# Mutating a minibinder against a copper-binding protein

The target was a copper-binding protein from Pseudomonadota.

Target sequence: MFPMTHLRHTAAVVLASGLAGSALAHHGITGRYDASRPILISGIVTATTFSPPHPVLSVRVEQAKVADGQLGRPDEYFGPVSARPEDLGQVREVELSPVRMFYDLEAKVKPGDRVTLVALRNCLPPHQLRSTWIRLRDGEMLSYSRDWAPGVDGC

Starting binder sequence: LSEERAIELTEAAEELLRQVGANGAPKEFMNRLFDIYEAFLDDINDESGRRLAESLEEIARDFAAWVAEKERQ

Predicted complex (target, then binder):
């Protein structure tokens, strides 16, 4: 009957982004990540997801600040790194860059682990938080060598 | 390579990753995407952007063909 919906099953729609602006807004992660207001997310992992399009960690935020030596990429921020007051004690979802290094964290990160991230908020809806590095429970720092989504100095 | 073009390419790559994953496509599609996407991210410039765009088109065509064949079965 309807063998497939072309919007779901063809990347031609994705690559024709100028024509399919509304379709991409329904599916895509878009945007500019706000490096003027970097958001510390440091606390306990409550859930993980390692399926496409990217890894996602749910973290209960416990730390308002951390020592500068705990930060993975301090030179990329245009403002001070701290937790948002409203995040303290709350669970927040943070996306990790969709690269093999972070998909491989499935073997290393479990609910209950303490982690440190600094997330940037996408200026565009749905305003998801994304980090390009993570500090693991044992202090190991994993940082992707290039950040494909440049941070901007304010939305 | 402009910032706007780089964002457009990364959005296209991530959307194709999403579609490939949602359809349970063979792992080779994910591996091809990771290979070209990571090569772009390692050295962002006009040449690597063109290679990414070209590869996304090729992968998308192969993926669409795979979906069409799956639907016939």
């Amino acid at each position: 009957m309807f063998p497939m919906t072309h919007l779901r099953h063809t990347a031609a729609v994705v690559l024709a982004s100028g024509l399919a602006g509304s379709a991409l807004a329904h599916h895509g992660i878009t945007g500019r990540y706000d490096a003027s207001r970097p958001i510390l997310i440091s606390g306990i992992v409550t859930a993980t997801t390692f399926s496409p399009p990217h890894p996602v960690l749910s973290v209960r935020v416990e730390q308002a600040k951390v020592a500068d030596g705990q930060l993975g990429r301090p030179d990329e921020y245009f403002g001070p790194v701290s937790a948002r007051p409203e995040d303290l004690g709350q669970v927040r979802e943070v996306e990790l860059s969709p690269v093999r290094m972070f998909y491989d964290l499935e073997a290393k990160v479990k609910p209950g682990d303490r982690v440190t991230l600094v997330a940037l908020r996408n200026c565009l809806p749905p305003h998801q938080l994304r980090s390009t590095w993570i500090r693991l429970r044992d202090g190991e720092m994993l940082s992707y060598s290039r950040d494909w989504a440049p941070g901007v100095d304010g939305c | 390579l402009s910032e706007e073009r780089a964002i457009e390419l990364t959005e296209a790559a991530e959307e194709l990753l999403r579609q490939v994953g949602a359809n349970g496509a063979p792992k080779e599609f994910m591996n091809r995407l990771f290979d070209i996407y990571e090569a772009f991210l390692d050295d962002i410039n006009d040449e690597s952007g063109r290679r990414l765009a070209e590869s996304l088109e090729e992968i998308a065509r192969d993926f669409a063909a795979w979906v069409a064949e799956k639907e016939r079965q």

All structures and binding effects here were computed rather than measured, so take them as predictions.

## Round 1: T10Q + D42E + A65E

We begin with three binder positions. Thr10 in helix 1 rested against the target's Trp148, Asp42 in helix 2 hydrogen-bonded to target Tyr144, and Ala65 in helix 3 had no lasting partner.

Predicted binding was about unchanged, so the starting design remained the parent sequence. Gln10 and Glu65 made no stable contact, while Glu42 only grazed target Tyr144 and Asp147. The two lost interactions were apparently dispensable in this combination.

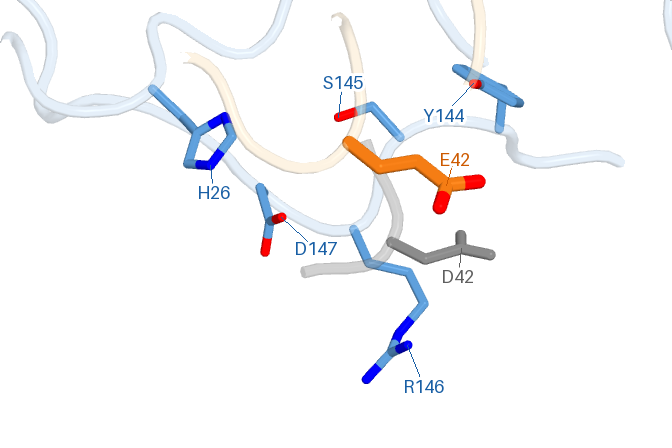
D42E is shown near target Tyr144 and Asp147, with the old side chain gray, the new one orange and target residues blue. Dashes in these pictures mark polar contacts in a single prediction; the text counts only contacts that most of the models share.

## Round 2: A13Y + D42E

The binder's Ala13, in helix 1, had no regular contact with the target. Its mutation came with another replacement of Asp42, the partner of target Tyr144.

This pair was predicted to strengthen binding greatly and became the parent sequence. Tyr13 lay against target Pro98 and hydrogen-bonded to its backbone, while Glu42 held no contact. The binder also resettled, bringing Ala6 to target Trp148 and Leu17 to target Tyr103. Tyrosine plausibly suited the site, offering a ring for the proline and a hydroxyl for the backbone, although neither mutation was tested alone.

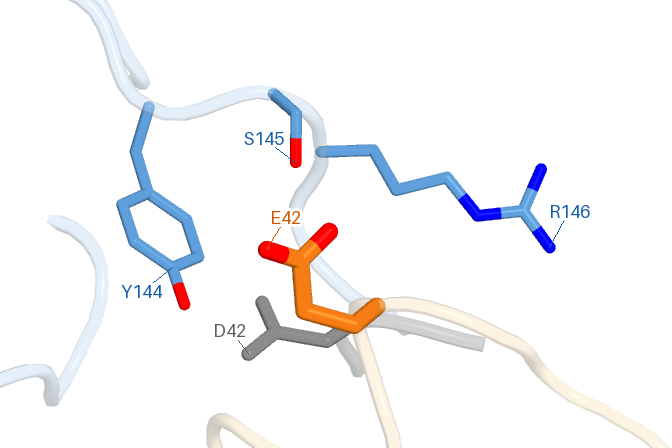
D42E appears beside target Tyr144, Ser145 and Arg146.

## Round 3: E14H + E38M

Now consider two binder glutamates. Glu14 in helix 1 formed a salt bridge with target Arg130, hydrogen-bonded to His54 and touched Pro98. Glu38 in helix 2 met target Val99 and hydrogen-bonded to the Arg100 backbone.

The variant underperformed severely in silico and was dropped. It could not be placed reliably on the target, so its contacts were unknown. Removing polar anchors from both helices may have been the cause.

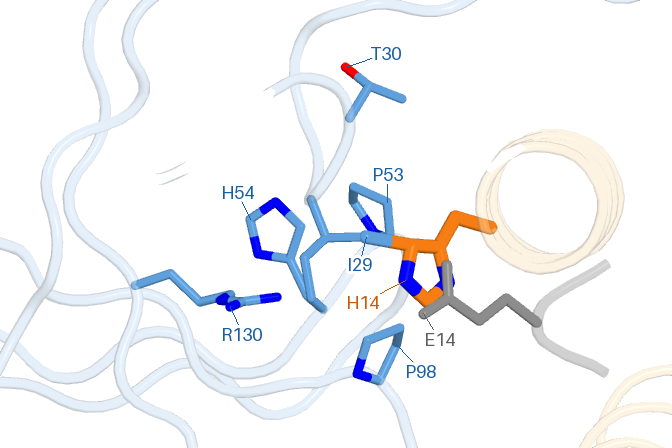
E14H is drawn with target His54, Pro98 and Arg130.

## Round 4: E14L + E38F

The same glutamates, partners of target Arg130 and the Arg100 backbone, next became leucine and phenylalanine.

Binding was predicted to weaken sharply, and the parent sequence stayed. Again, no trustworthy arrangement emerged. These hydrophobic side chains can cover surface, but they probably could not substitute for a carboxylate's charge and hydrogen bonds.

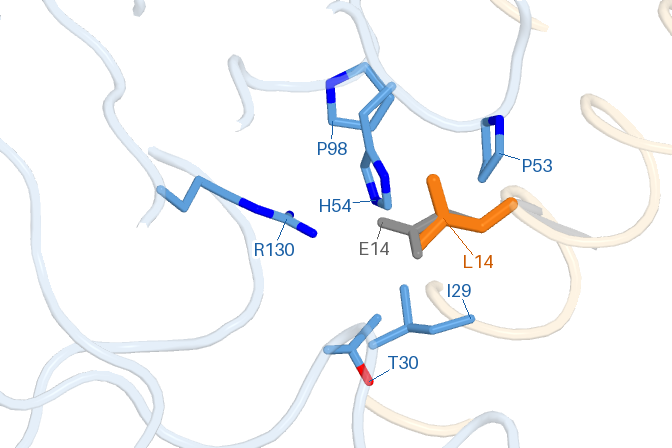
E14L is overlaid on the parent sequence's pose, near target His54, Pro98 and Arg130.

## Round 5: E14P + L41Y

Here proline replaced the binder's salt-bridging Glu14. Tyrosine replaced Leu41, which sat in helix 2 against target Tyr144 and Trp148.

The combination underperformed by a wide margin in silico and was discarded. Pro14 touched only target Pro53, whereas Tyr41 reached target Arg146, Asp147 and Trp148, hydrogen-bonding to the last one's backbone. Those gains presumably could not offset a missing salt bridge and a proline inside a helix.

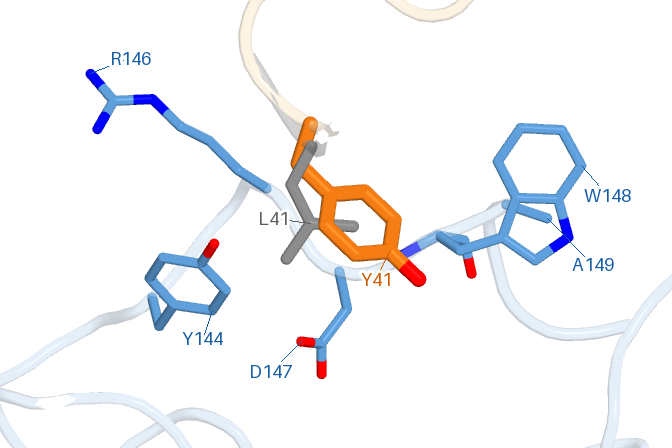
L41Y is shown among target Tyr144, Arg146 and Trp148, with the old binder overlaid on the new pose.

## Round 6: A6P + T10S

Early in the binder's first helix, Ala6 and Thr10 both touched target Trp148, and Thr10 also met target Thr30.

The variant roughly matched the parent sequence in silico and was not adopted. Pro6 kept the tryptophan contact, while Ser10 only brushed it. Proline may have been tolerable here because it lay nearer the start of the helix.

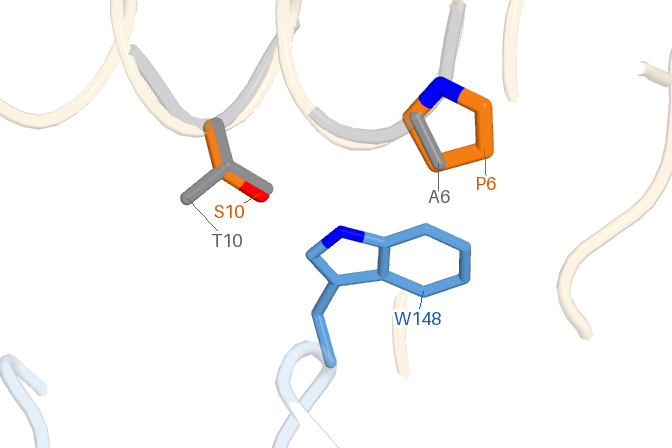
T10S and A6P appear by target Trp148, with the old binder superimposed on the new pose.

## Round 7: N31D + L41Q + I44P

In binder helix 2, Asn31 skimmed target Arg100, and Leu41 contacted target Tyr144 and Trp148. Ile44, in the following loop, also leaned on that tryptophan.

Predicted binding hardly moved, leaving the parent sequence in place. Asp31 formed a salt bridge with target Arg100, Gln41 hydrogen-bonded to target Tyr144 and the Arg146 backbone, and Pro44 stayed against the tryptophan. Notice that extra polar bonds brought no clear gain, perhaps because polar groups must give up water to form them.

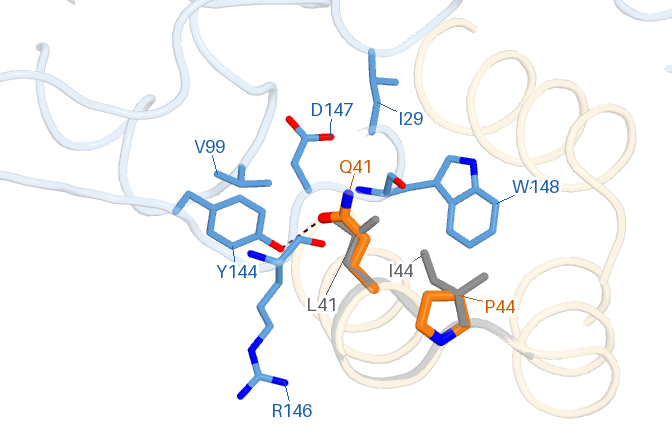
L41Q and I44P are drawn near target Tyr144, Arg146 and Trp148, with the old binder placed on the new pose.

## Round 8: T10F + E14Y + L41V

Aromatic rings replaced binder Thr10, beside target Thr30 and Trp148, and Glu14, the partner of target Arg130. Leu41, against target Tyr144 and Trp148, shrank to valine.

Together they were predicted to weaken binding, and none was kept. Phe10 met target Ile29 and Trp148, Tyr14 spread across target Ile29, Pro53, His54 and Pro98, and Val41 touched target Arg146. This added packing seemingly did not make up for the glutamate's lost polar bonds.

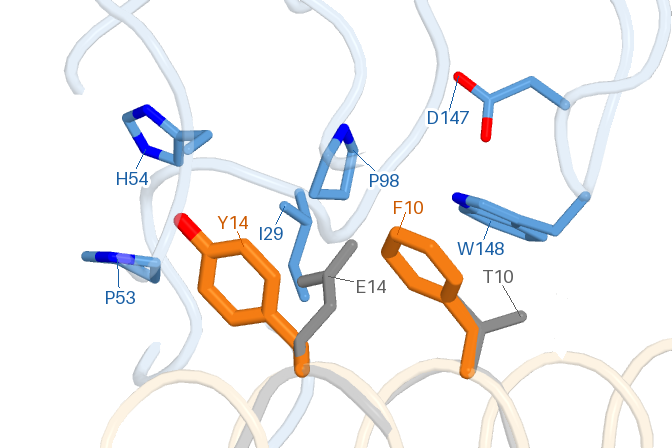
E14Y and T10F appear with target Ile29, His54, Pro98 and Trp148, the old binder overlaid on the new pose.

## Round 9: T10Q + R51I + F63L

Binder Thr10, still against target Thr30 and Trp148, changed alongside Arg51 and Phe63, two helix 3 residues without persistent target contacts.

This variant outperformed the parent sequence in silico and took its place. Gln10 touched target Trp148. As the binder moved, Met30 gained target Tyr103, Leu17 lost it, and Tyr37 gained target Val99. Ile51 and Leu63 had no lasting partners, so the benefit may have been indirect, and we cannot assign it to one mutation.

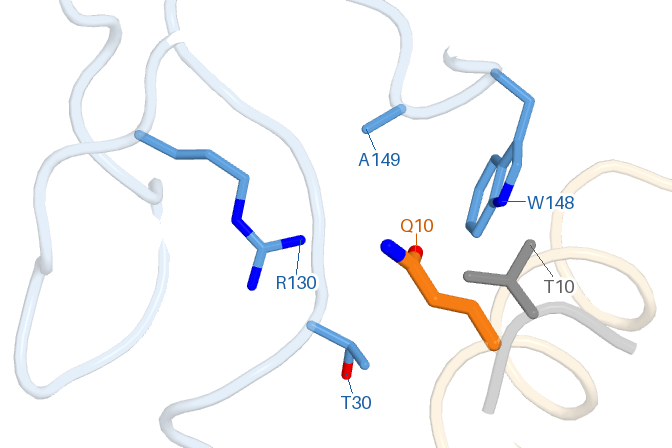
T10Q is shown with target Thr30, Arg130 and Trp148.

## Round 10: A6V + L63F

The binder's Ala6 now only grazed target Trp148. It became valine, while Leu63, with no regular target partner, reverted to phenylalanine.

The computed result was about even, and the parent sequence stood. Neither Val6 nor Gln10 held contact with the tryptophan, and Phe63 just brushed target Leu15. This suggested that leucine at position 63 was not essential to the previous gain.

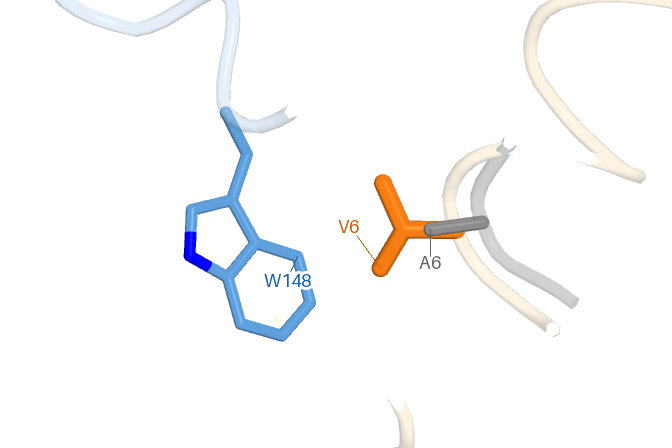
A6V is drawn beside target Trp148.

## Round 11: L17V + D35S

Two binder side chains were shortened: Leu17 in helix 1, which touched target Pro53, and Asp35 in helix 2, which formed a salt bridge with target Arg100.

The pair underperformed in silico and was set aside. Val17 still reached the proline, and Ser35 hydrogen-bonded to the arginine. However, binder Met30 lost target Pro52 and Tyr103, and Glu38 lost its packing against target Val99. Both the missing charge and the looser fit could have contributed.

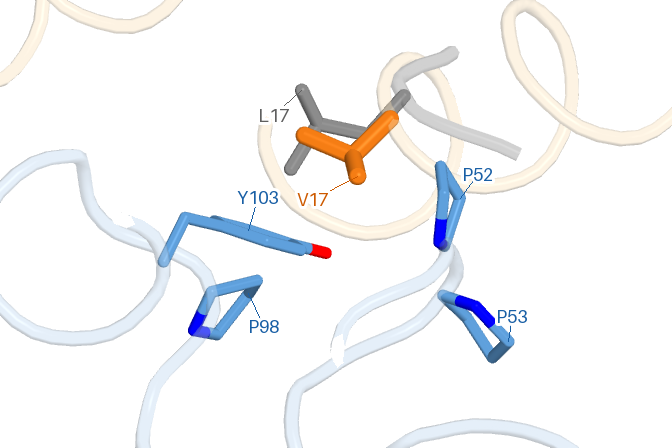
L17V appears among target Pro52, Pro53, Pro98 and Tyr103.

## Round 12: A6V + Q10E + Q19E

Along binder helix 1, Ala6 skimmed target Trp148, Gln10 rested on it, and Gln19 lightly touched target Val14 and Ser17.

Binding was predicted to stay much the same, so nothing was carried forward. Val6 had no stable partner, Glu10 grazed target Ile29 and Thr30, and Glu19 met the target's Thr10. These binder positions appeared fairly permissive.

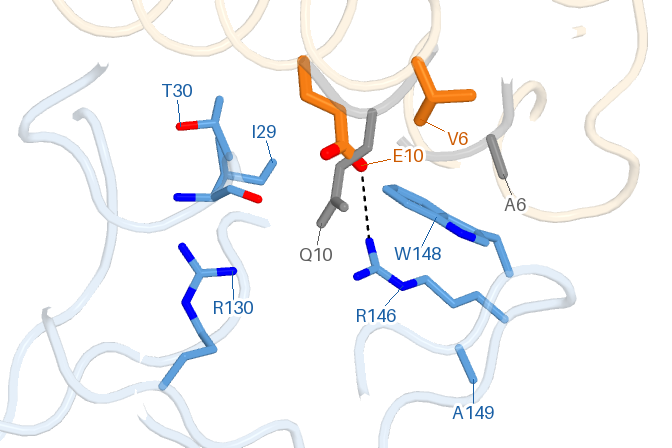
Q10E and A6V are shown near target Ile29, Thr30 and Trp148.

## Round 13: N23D + I44V

Neither binder Asn23, in helix 1, nor the loop residue Ile44 consistently touched the target at this stage.

In silico it was roughly a tie, and the parent sequence was retained. Asp23 remained unengaged, Val44 reached target Trp148, and helix 1 picked up contacts with target Leu15, Ile29 and Thr30. Why these additions brought no benefit was unclear from the contacts.

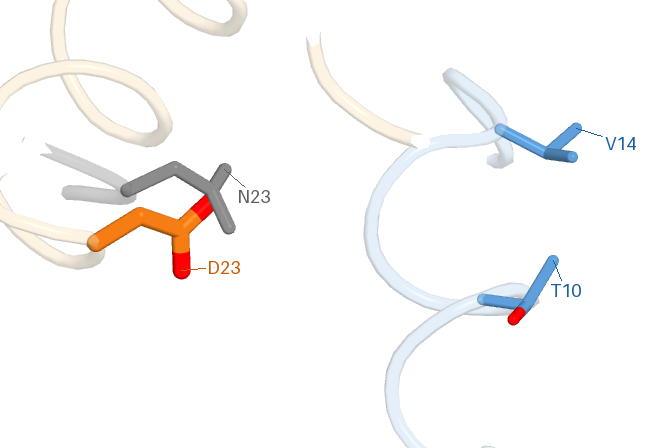
N23D is drawn with the target's Thr10 and Val14.

## Round 14: D35P + E42Y

Back in binder helix 2, Asp35 paired with target Arg100, while Glu42 only just reached target Arg146.

Mutating both was predicted to weaken binding greatly, and the variant was rejected. Pro35 had no lasting contact, and Tyr42 lay against target Ser145. One likely explanation was that proline both removed a salt bridge and disturbed the helix, since it lacks a backbone amide hydrogen.

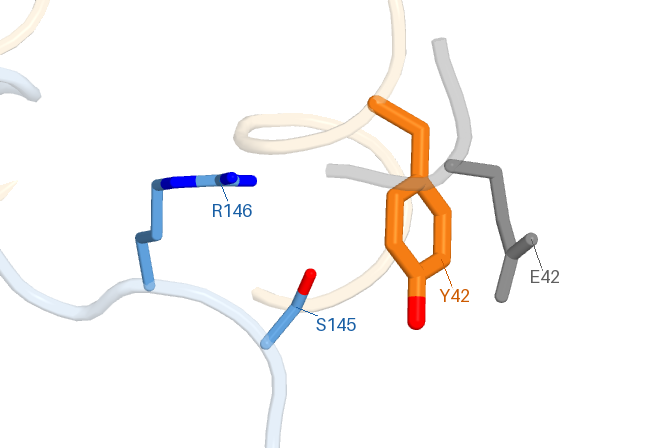
E42Y appears next to target Ser145 and Arg146.

## Round 15: Y13M + E38Q

Both of these binder residues hydrogen-bonded to the target's backbone, Tyr13 at Pro98 and Glu38 at Arg100. Glu38 also touched target Val99 and Tyr144.

The variant underperformed heavily in silico and was not kept. Met13 made no stable contact, and Gln38 retained only target Val99. Helix 3 found new contacts near the target's N-terminus, but both backbone bonds were gone, which suggested that at least one had helped position the binder.

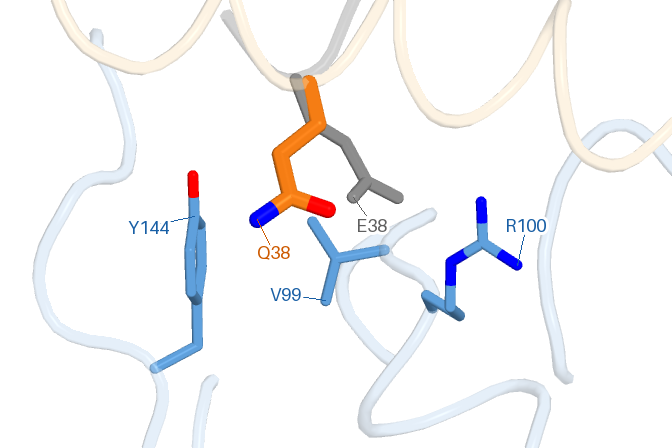
E38Q is shown with target Val99, Arg100 and Tyr144, the old binder superimposed on the new pose.

## Round 16: A6V + E14W

Valine again replaced binder Ala6, at the edge of target Trp148. Tryptophan replaced Glu14, which touched target Pro98 and paired with Arg130.

The mutations were predicted to weaken binding, so the parent sequence remained. Val6 met target Trp148 and Trp14 met target Ile29, while binder Leu17 and Arg18 lost target Pro53. A6V had appeared in two neutral variants, making the lost salt bridge the likelier explanation, though E14W was never isolated.

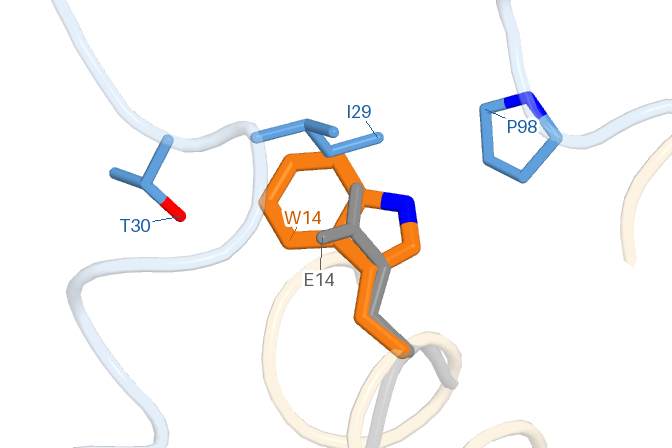
E14W appears near target Ile29, Thr30 and Pro98, with the old binder overlaid on the new pose.

## What the predictions favored

The best design came from round 9 and carried T10Q + A13Y + D42E + R51I + F63L. It far outperformed the start in silico, with a confidently modeled interface.

Final binder sequence: LSEERAIELQEAYEELLRQVGANGAPKEFMNRLFDIYEAFLEDINDESGRILAESLEEIARDLAAWVAEKERQ

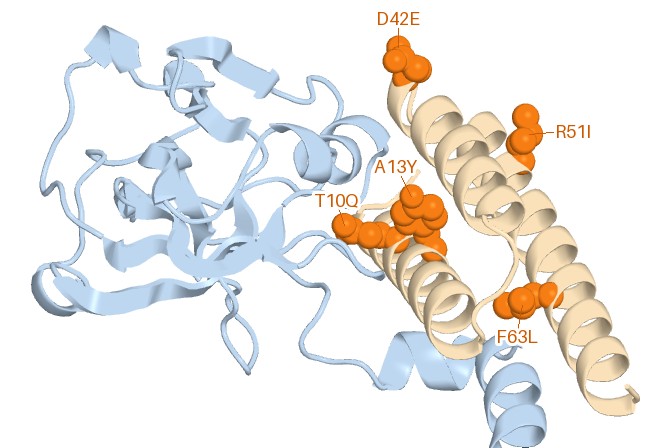
The whole final complex shows the target in pale blue, the binder in pale orange and the side chains changed from the start as orange spheres.

So what did this target want? On binder helix 1, the predictions favored tyrosine at 13, against target Pro98 and its backbone, and glutamate at 14, facing target Arg130. On helix 2, they favored aspartate at 35 for the charge of target Arg100 and glutamate at 38 for its backbone. Because mutations always came in groups, these preferences were inferences.

Hydrophobic and aromatic side chains surrounded those anchors. Binder Leu17, Met30 and Phe34 covered target Pro52, Pro53, Val99 and Tyr103 between them, while binder Tyr37 and Leu41 reached target Trp148 and Tyr144, respectively. Positions 30, 34 and 37 were never varied, and positions 6, 10 and 44 accepted several side chains.

The predictions argued against trading the acidic anchors for neutral or bulky residues, placing proline in the middle of an interface helix, and giving up bonds to the target's backbone for extra contacts elsewhere.